# A minibinder against a Sordariales azaphilone cluster protein

The target was the azaphilone pigments biosynthesis cluster protein L N-terminal domain-containing protein from Sordariales, possibly a single domain of it.

Target sequence: MDPLSIAASSFGIVGAIAKASISIMEFSQQAKDAAEDLQRVSSELQALSAILDPLARNVSRAPQGTVPAALAQQLGSSLDGCALVVARIETAVEKYQKDGAWTRTKWVMFGRGDVEKLRSSLEAYKMALSLGLHVVSV

Starting binder: MRIEQLRRLLDRATRIHEVKMEALIRRFERAERSGRLTPEVRREIKSALRAVIRARERTVKRLIELLRREQREEQQQ

A model of the two together, with the target as the first chain:
Amino acid sequence: MDPLSIAASSFGIVGAIAKASISIMEFSQQAKDAAEDLQRVSSELQALSAILDPLARNVSRAPQGTVPAALAQQLGSSLDGCALVVARIETAVEKYQKDGAWTRTKWVMFGRGDVEKLRSSLEAYKMALSLGLHVVSV
Amino acid sequence: MRIEQLRRLLDRATRIHEVKMEALIRRFERAERSGRLTPEVRREIKSALRAVIRARERTVKRLIELLRREQREEQQQ
């Protein structure tokens, strides 16, 4: 993946995070009992966006050939995984929002765990992308 | 230089859209705190936010395309 493709993907994920934030805002309004769990997810998404935005800007400015091919490959792989997880968070949140029979029990038994696994996956991608940002920022 | 101009445009456009997205999120939060988050206001904020996200996506796609074209031309010289 070339630096401009990395930049485009990073900006795209920032947009996907904003879309997921809409779904989280909607579910939080309907299910106040899940609000603390959803706040943790929202906080992680905002932290990810704060890494992706400067990553995109720095790689779009990088002179040609200054991003090592191995680093570009690693960043591309991490961005692909990250995009998938952000999309899955949005889908999971929308699933429980649309169910019509929202209950605390349903969230505790199923939704919380599913969404926490997705949030935990973001931590690994966030760390990998943060390291990549540090390398390209010199 | 054309490339530097395009990079500055990308920075400015994405920052403008970011500010708009943040303002809409803050408006949602204020409406919720004040008890004024009616179904109509919620739909308006949601629609506006989606429109800003789509506009950002189009702008980024266009500017990245232009940057790629300018870089290819520079390499061919």
């Amino acid at each position: 993946m070339d630096p401009l493709s990395i930049a485009a993907s990073s900006f795209g994920i920032v947009g996907a995070i904003a879309k997921a934030s809409i779904s989280i805002m909607e579910f939080s309004q309907q299910a106040k009992d899940a609000a603390e769990d959803l706040q943790r997810v929202s906080s992680e998404l905002q932290a990810l966006s704060a890494i992706l935005d400067p990553l995109a800007r720095n790689v779009s400015r990088a002179p040609q050939g200054t991003v090592p091919a191995a680093l570009a490959q690693q960043l591309g792989s991490s961005l692909d995984g990250c995009a998938l997880v952000v999309a899955r968070i949005e889908t999971a949140v929308e699933k429980y929002q649309k169910d019509g029979a929202w209950t605390r029990t349903k969230w505790v038994m199923f939704g919380r765990g599913d969404v926490e696994k997705l949030r935990s996956s973001l931590e690994a991608y966030k760390m990998a992308l943060s390291l990549g940002l540090h390398v390209v920022s010199v | 230089m054309r490339i530097e101009q395009l990079r500055r445009l990308l920075d400015r456009a994405t920052r403008i859209h970011e500010v708009k997205m943040e303002a809409l999120i803050r408006r949602f939060e204020r409406a919720e705190r004040s008890g004024r988050l009616t179904p109509e206001v919620r739909r308006e904020i949601k629609s506006a936010l989606r429109a800003v996200i789509r506009a950002r996506e189009r702008t980024v796609k266009r500017l990245i395309e232009l940057l790629r074209r300018e870089q290819r031309e520079e390499q061919q010289q």

All structures and binding effects described here came from computation rather than measurement.

1. The F28M variant was predicted to bind about as tightly as the starting design, which remained the template. In the binder's first helix, F28 lay against target M25, and methionine kept that contact. Either hydrophobic side chain apparently sufficed, with no special need for a ring.

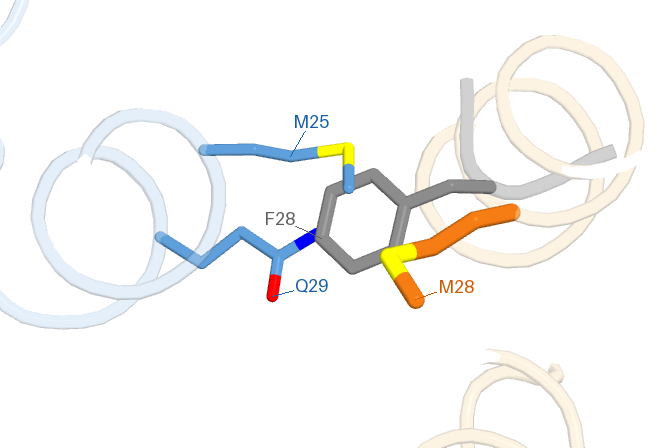
F28M near target M25 and Q29, with the old side chain in gray, the new one in orange and target residues in blue. Here and below, any dashes link polar atoms that lie close in one sampled model; some don't hold up in repeat predictions, and the text doesn't count them.

2. Compared with the template, L49R produced far looser predicted binding. L49, in the binder's second helix, had rested on target I22, whereas the arginine variant could not be placed reliably on the target. A long, charged side chain was probably a poor partner for the nonpolar isoleucine.

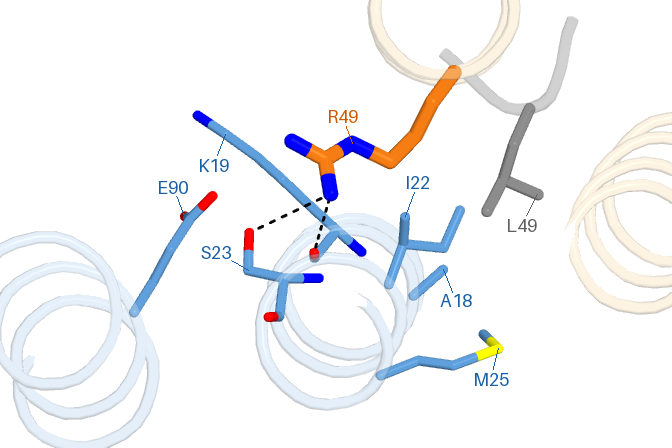
L49R with target A18, K19, I22, S23, M25 and E90.

3. As far as predicted binding went, L49G was highly detrimental. Glycine left no side chain to meet target I22, and no dependable complex emerged. It may also have weakened the helix, but the two trials together suggested that position 49 needed nonpolar bulk, and the leucine stayed.

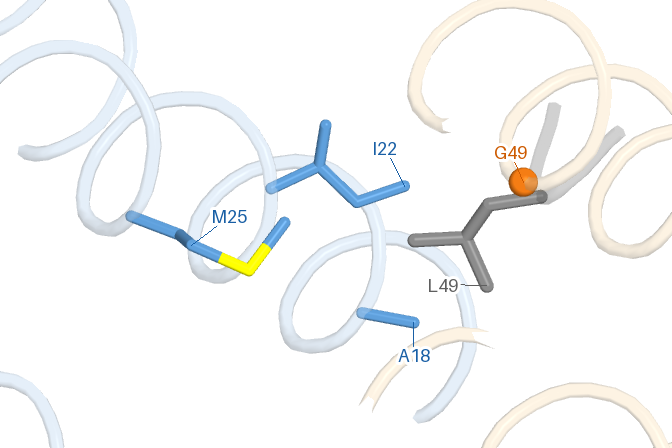
L49G with target A18, I22 and M25.

4. Variant V60E had much lower predicted affinity than the template. The second-helix valine had packed against target F11, as had binder L10 and T14 from the first helix. With glutamate, the binding position became uncertain. A likely reason was the cost of stripping water from a carboxylate in this largely hydrophobic cluster.

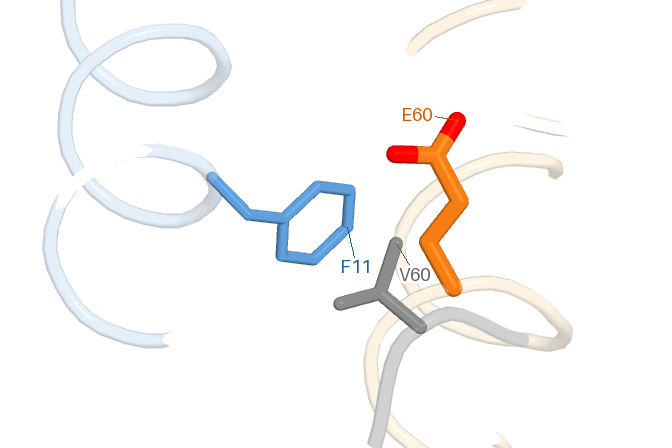
V60E beside target F11.

5. Under R7E/R15W, modelled binding was far worse. In the first helix, R7 had hydrogen-bonded to the backbone of target S60 and leaned on target R61. Binder R15 had touched target R57, despite lying close to the positive charges of both target arginines. The variant had no trustworthy placement, so any relief of that repulsion went unrewarded, and neither change could be singled out as the cause.

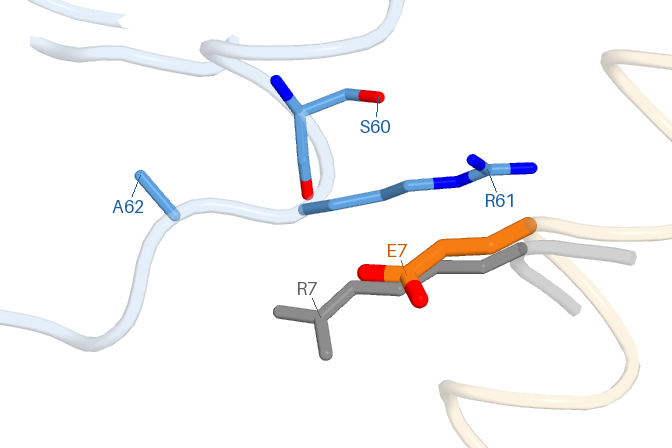
R7E with target S60, R61 and A62.

6. The L67F/Q71R variant was predicted to bind far less tightly than the template. Toward the end of the second helix, L67 had contacted target L4, while Q71 only grazed target L4 and Q64. No convincing complex was obtained with the two larger side chains. Crowding by the ring or an unwelcome charge was possible, but the paired changes could not be separated.

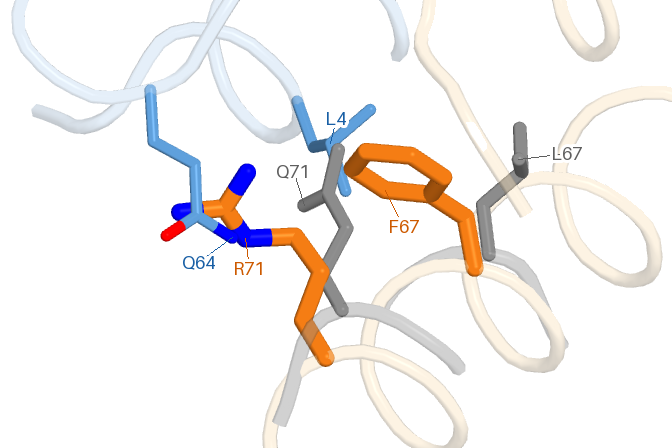
L67F/Q71R near target L4 and Q64, with the variant laid onto the earlier design's pose.

7. R42N produced tighter predicted binding and became the template. The second-helix arginine had only brushed target E26, whereas the shorter asparagine hydrogen-bonded to target Q29. Binder K46 gave up its contact with target I22 and its salt bridge to E26, instead packing on M25 and bonding to Q29. Binder R50 picked up target I22, and binder I53 lost target G15. The benefit may have come from this wider rearrangement as much as from the asparagine's own bond.

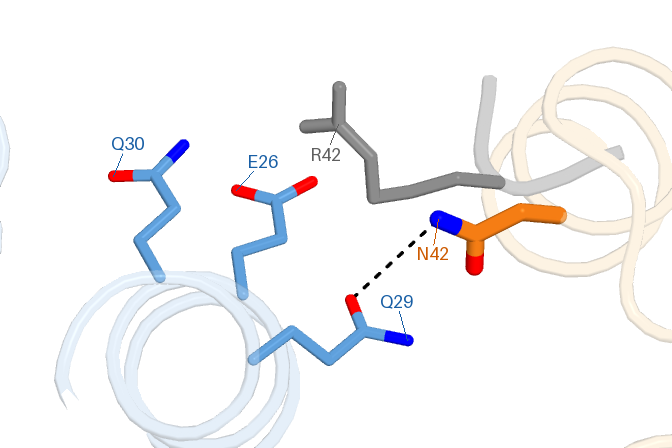
R42N with target E26, Q29 and Q30.

8. For predicted binding, E57F was strongly detrimental. Binder E57, in the second helix, had formed a salt bridge with target K19, and the phenylalanine variant found no well-defined position on the target. The change both removed a charge pair and introduced an aromatic ring, and this trial could not tell which mattered.

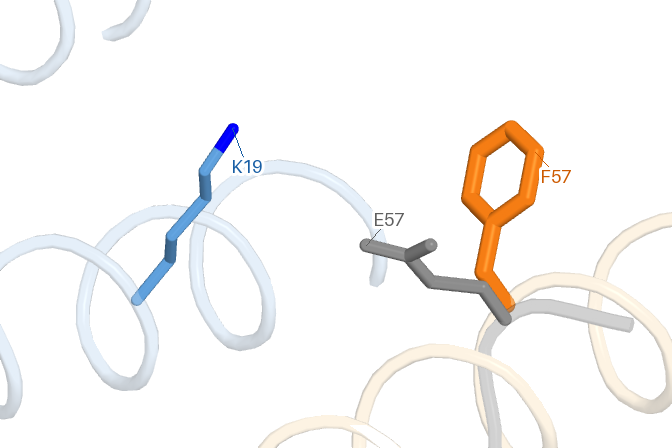
E57F beside target K19.

9. The predicted affinity of R15P/Q75K was far below that of the template. Binder R15 had lain against the like-charged target R57, and Q75, near the binder's C-terminus, had made only glancing contact with target Q64. The variant's binding position was unresolved. Proline lacks the backbone NH that a helix uses for hydrogen bonding and may have disrupted the first helix, although a contribution from the lysine could not be excluded.

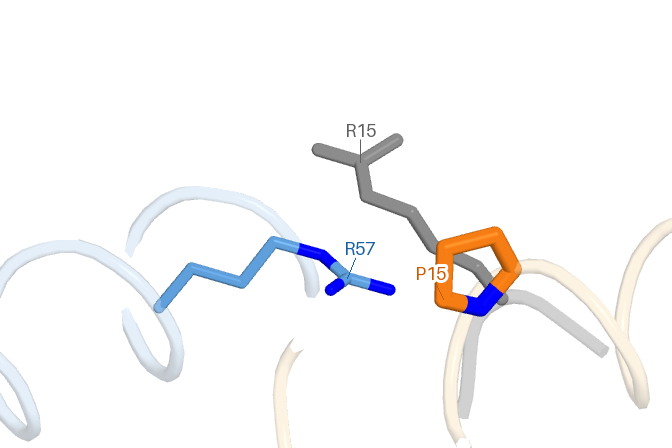
R15P near target R57, with the variant laid onto the earlier design's pose.

10. Under E29Y/E32R, modelled binding was far better, and both changes were carried forward. Neither first-helix glutamate had made steady contact with the target. Y29 now packed on target S42, and R32 hydrogen-bonded to target S28 and Q39. Along the same helix, binder D11, E18 and I25 gained packing against target R57, D53 and M25, respectively. A broad ring and a long hydrogen-bond donor seemed to extend the interface onto a polar patch, though their separate contributions were unknown.

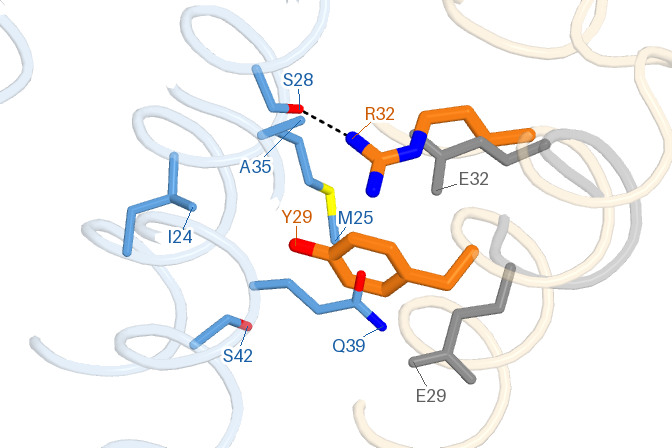
E29Y/E32R with target I24, M25, S28, A35, Q39 and S42, with the old binder laid onto the new pose.

11. The I53L variant was predicted to bind less tightly than the template and was set aside. The second-helix isoleucine had packed on target A18 and K19. Leucine kept both and added G15, but binder N42 and K46 lost their hydrogen bonds to target Q29. The different branching may have shifted the helix enough to trade those distant bonds for a little local packing.

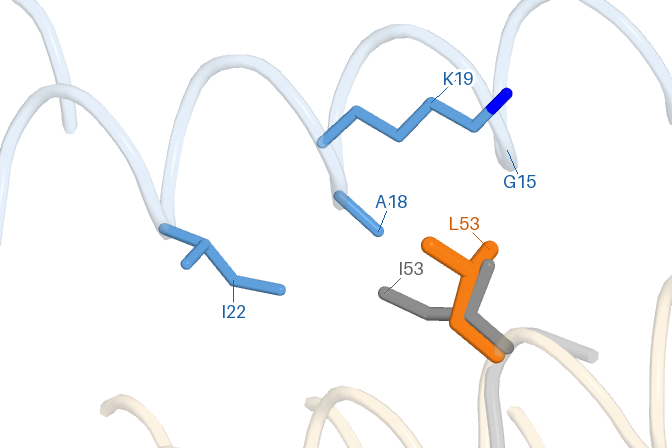
I53L with target G15, A18, K19 and I22.

12. Relative to the template, E57Y gave much looser predicted binding. The salt bridge to target K19 disappeared, and the tyrosine made no lasting contact in its place. Binder R15 also came close to the like charge of target R61. Adding a hydroxyl to the ring thus did not appear to make an aromatic residue acceptable here.

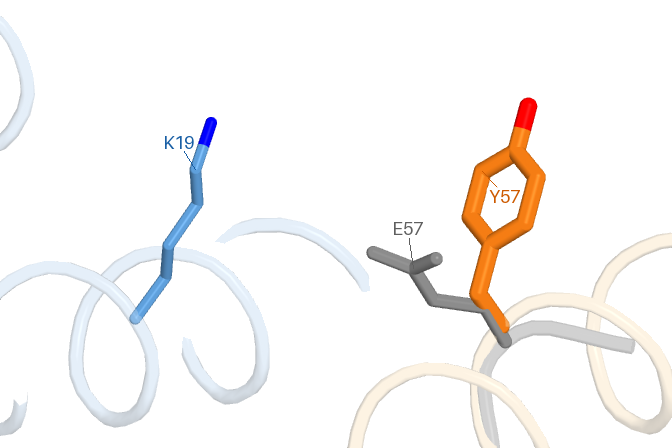
E57Y beside target K19.

13. As far as predicted binding went, E57R was neutral, and the template kept its glutamate. Arginine also lost the salt bridge to target K19 and had no steady target contact. That bridge was therefore apparently dispensable, and its loss alone could not account for the aromatic variants. The position may have preferred a flexible, charged side chain of either sign, but the contacts did not show why.

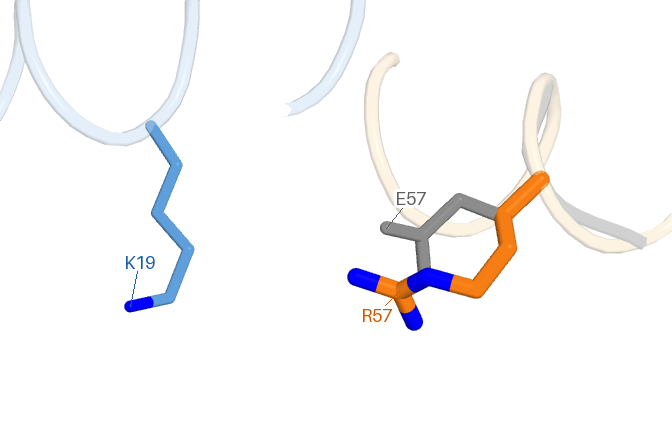
E57R beside target K19.

14. Variant E18F had higher predicted affinity and became the template. The first-helix glutamate had formed a salt bridge with target R57 but was also pressed against the negative charge of target D53. Phenylalanine packed on target V14, S49, A50 and D53. Removing the repulsion and covering this surface probably outweighed the loss of both the bridge and a contact between binder L49 and target M25.

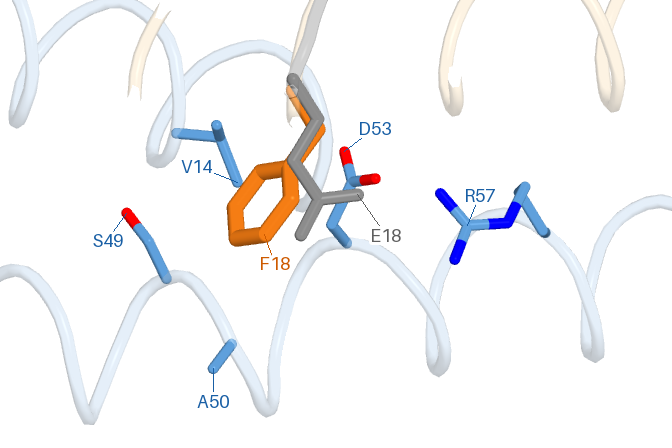
E18F with target V14, S49, A50, D53 and R57.

15. Under L67G, modelled binding was essentially unaffected, and the change was not kept. Packing against target L4 dwindled to a faint touch. Binder L10 lost target F11, and binder D11 lost its salt bridge to target R57. In exchange, binder L63 and R56 engaged the side chain and backbone of F11, respectively, and binder L49 regained target M25. The leucine's contact seemed to be replaceable.

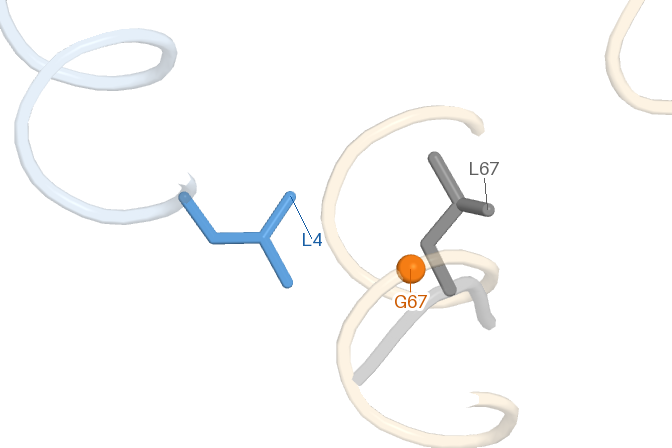
L67G beside target L4.

16. The T14G variant was predicted to bind about as tightly as the template, which stayed as it was. The first-helix threonine had packed on target F11, whereas glycine scarcely reached target F11, D53 or R57. Binder R56 gave up its salt bridge with D53 to pack on F11 and bond to its backbone, while binder D11 gained packing on target R61. These adjustments may have compensated for the missing side chain.

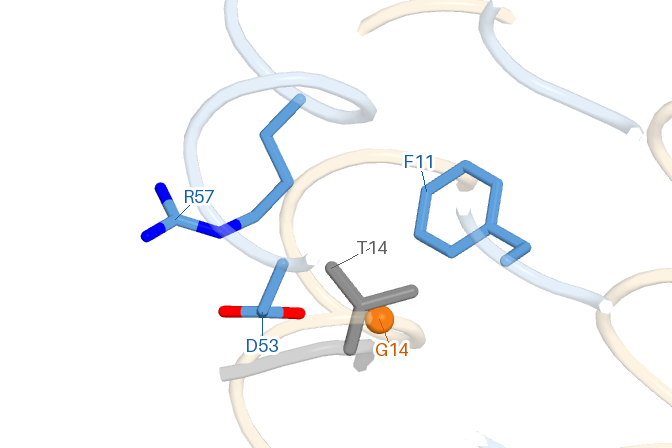
T14G with target F11, D53 and R57.

17. R68A produced predicted binding equivalent to that of the template and was not adopted. The second-helix arginine had packed on target L4 and hydrogen-bonded to target S5, while alanine only skimmed L4. As with L67G, contacts at this end of the interface appeared to count for little individually.

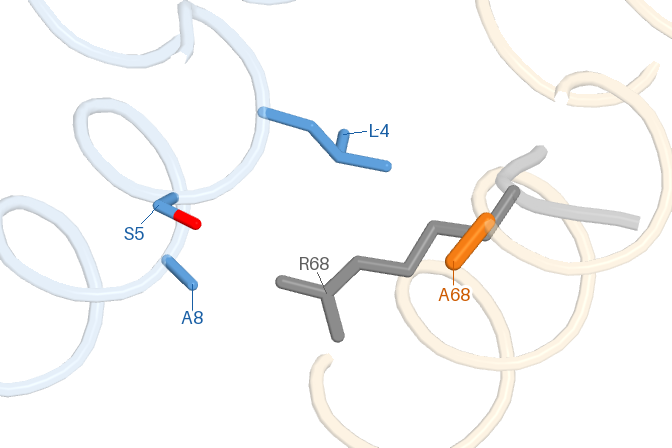
R68A with target L4, S5 and A8.

18. In terms of predicted binding, N42L was neutral, so the asparagine remained. Leucine packed on target Q29 instead of hydrogen-bonding to it. Binder K46 also lost its bond to Q29 but gained target I22, and binder I45 gained target M25. Packing could apparently stand in for the polar bonds, suggesting that position 42 suited a neutral side chain shorter than arginine.

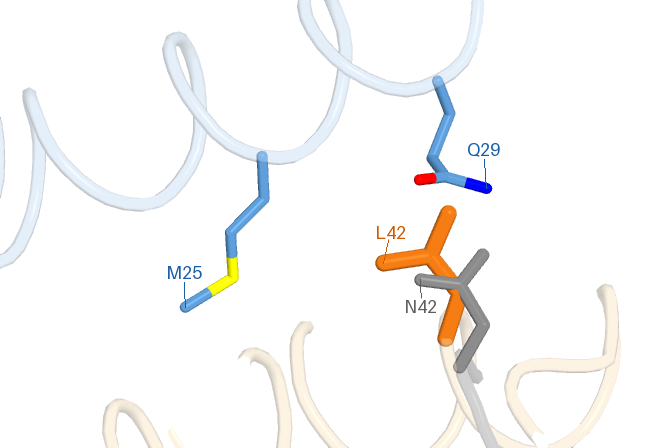
N42L with target M25 and Q29.

The best design overall was the template from trial 14, carrying E18F/E29Y/E32R/R42N. It was predicted to bind far better than the starting design, with a confidently modelled interface.

Final binder: MRIEQLRRLLDRATRIHFVKMEALIRRFYRARRSGRLTPEVNREIKSALRAVIRARERTVKRLIELLRREQREEQQQ

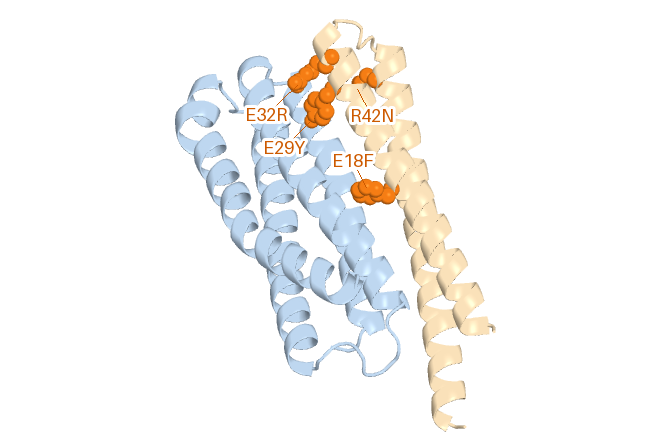
The whole final complex, with the target in pale blue, the binder in pale orange and the side chains that differ from the start as orange spheres.

The predictions favored a binder with a well-fitted hydrophobic center: L49 against target I22, V60 against target F11, and isoleucine rather than leucine at position 53 against target A18 and K19. They also favored phenylalanine at position 18, covering target V14, S49, A50 and D53. At the polar edge, they preferred the Y29/R32 pair near target S42 and Q39, and a modest neutral residue at position 42 facing target Q29. Position 28 accepted phenylalanine or methionine, position 57 accepted either charge, and the side chains at 14, 67 and 68 could each be trimmed with little predicted cost.

The predictions disfavored arginine or glycine at binder position 49, glutamate at 60, an acid at 18 beside target D53, and aromatic rings at 57. R7E/R15W, L67F/Q71R and R15P/Q75K were also strongly disfavored, although these were assessed only as pairs.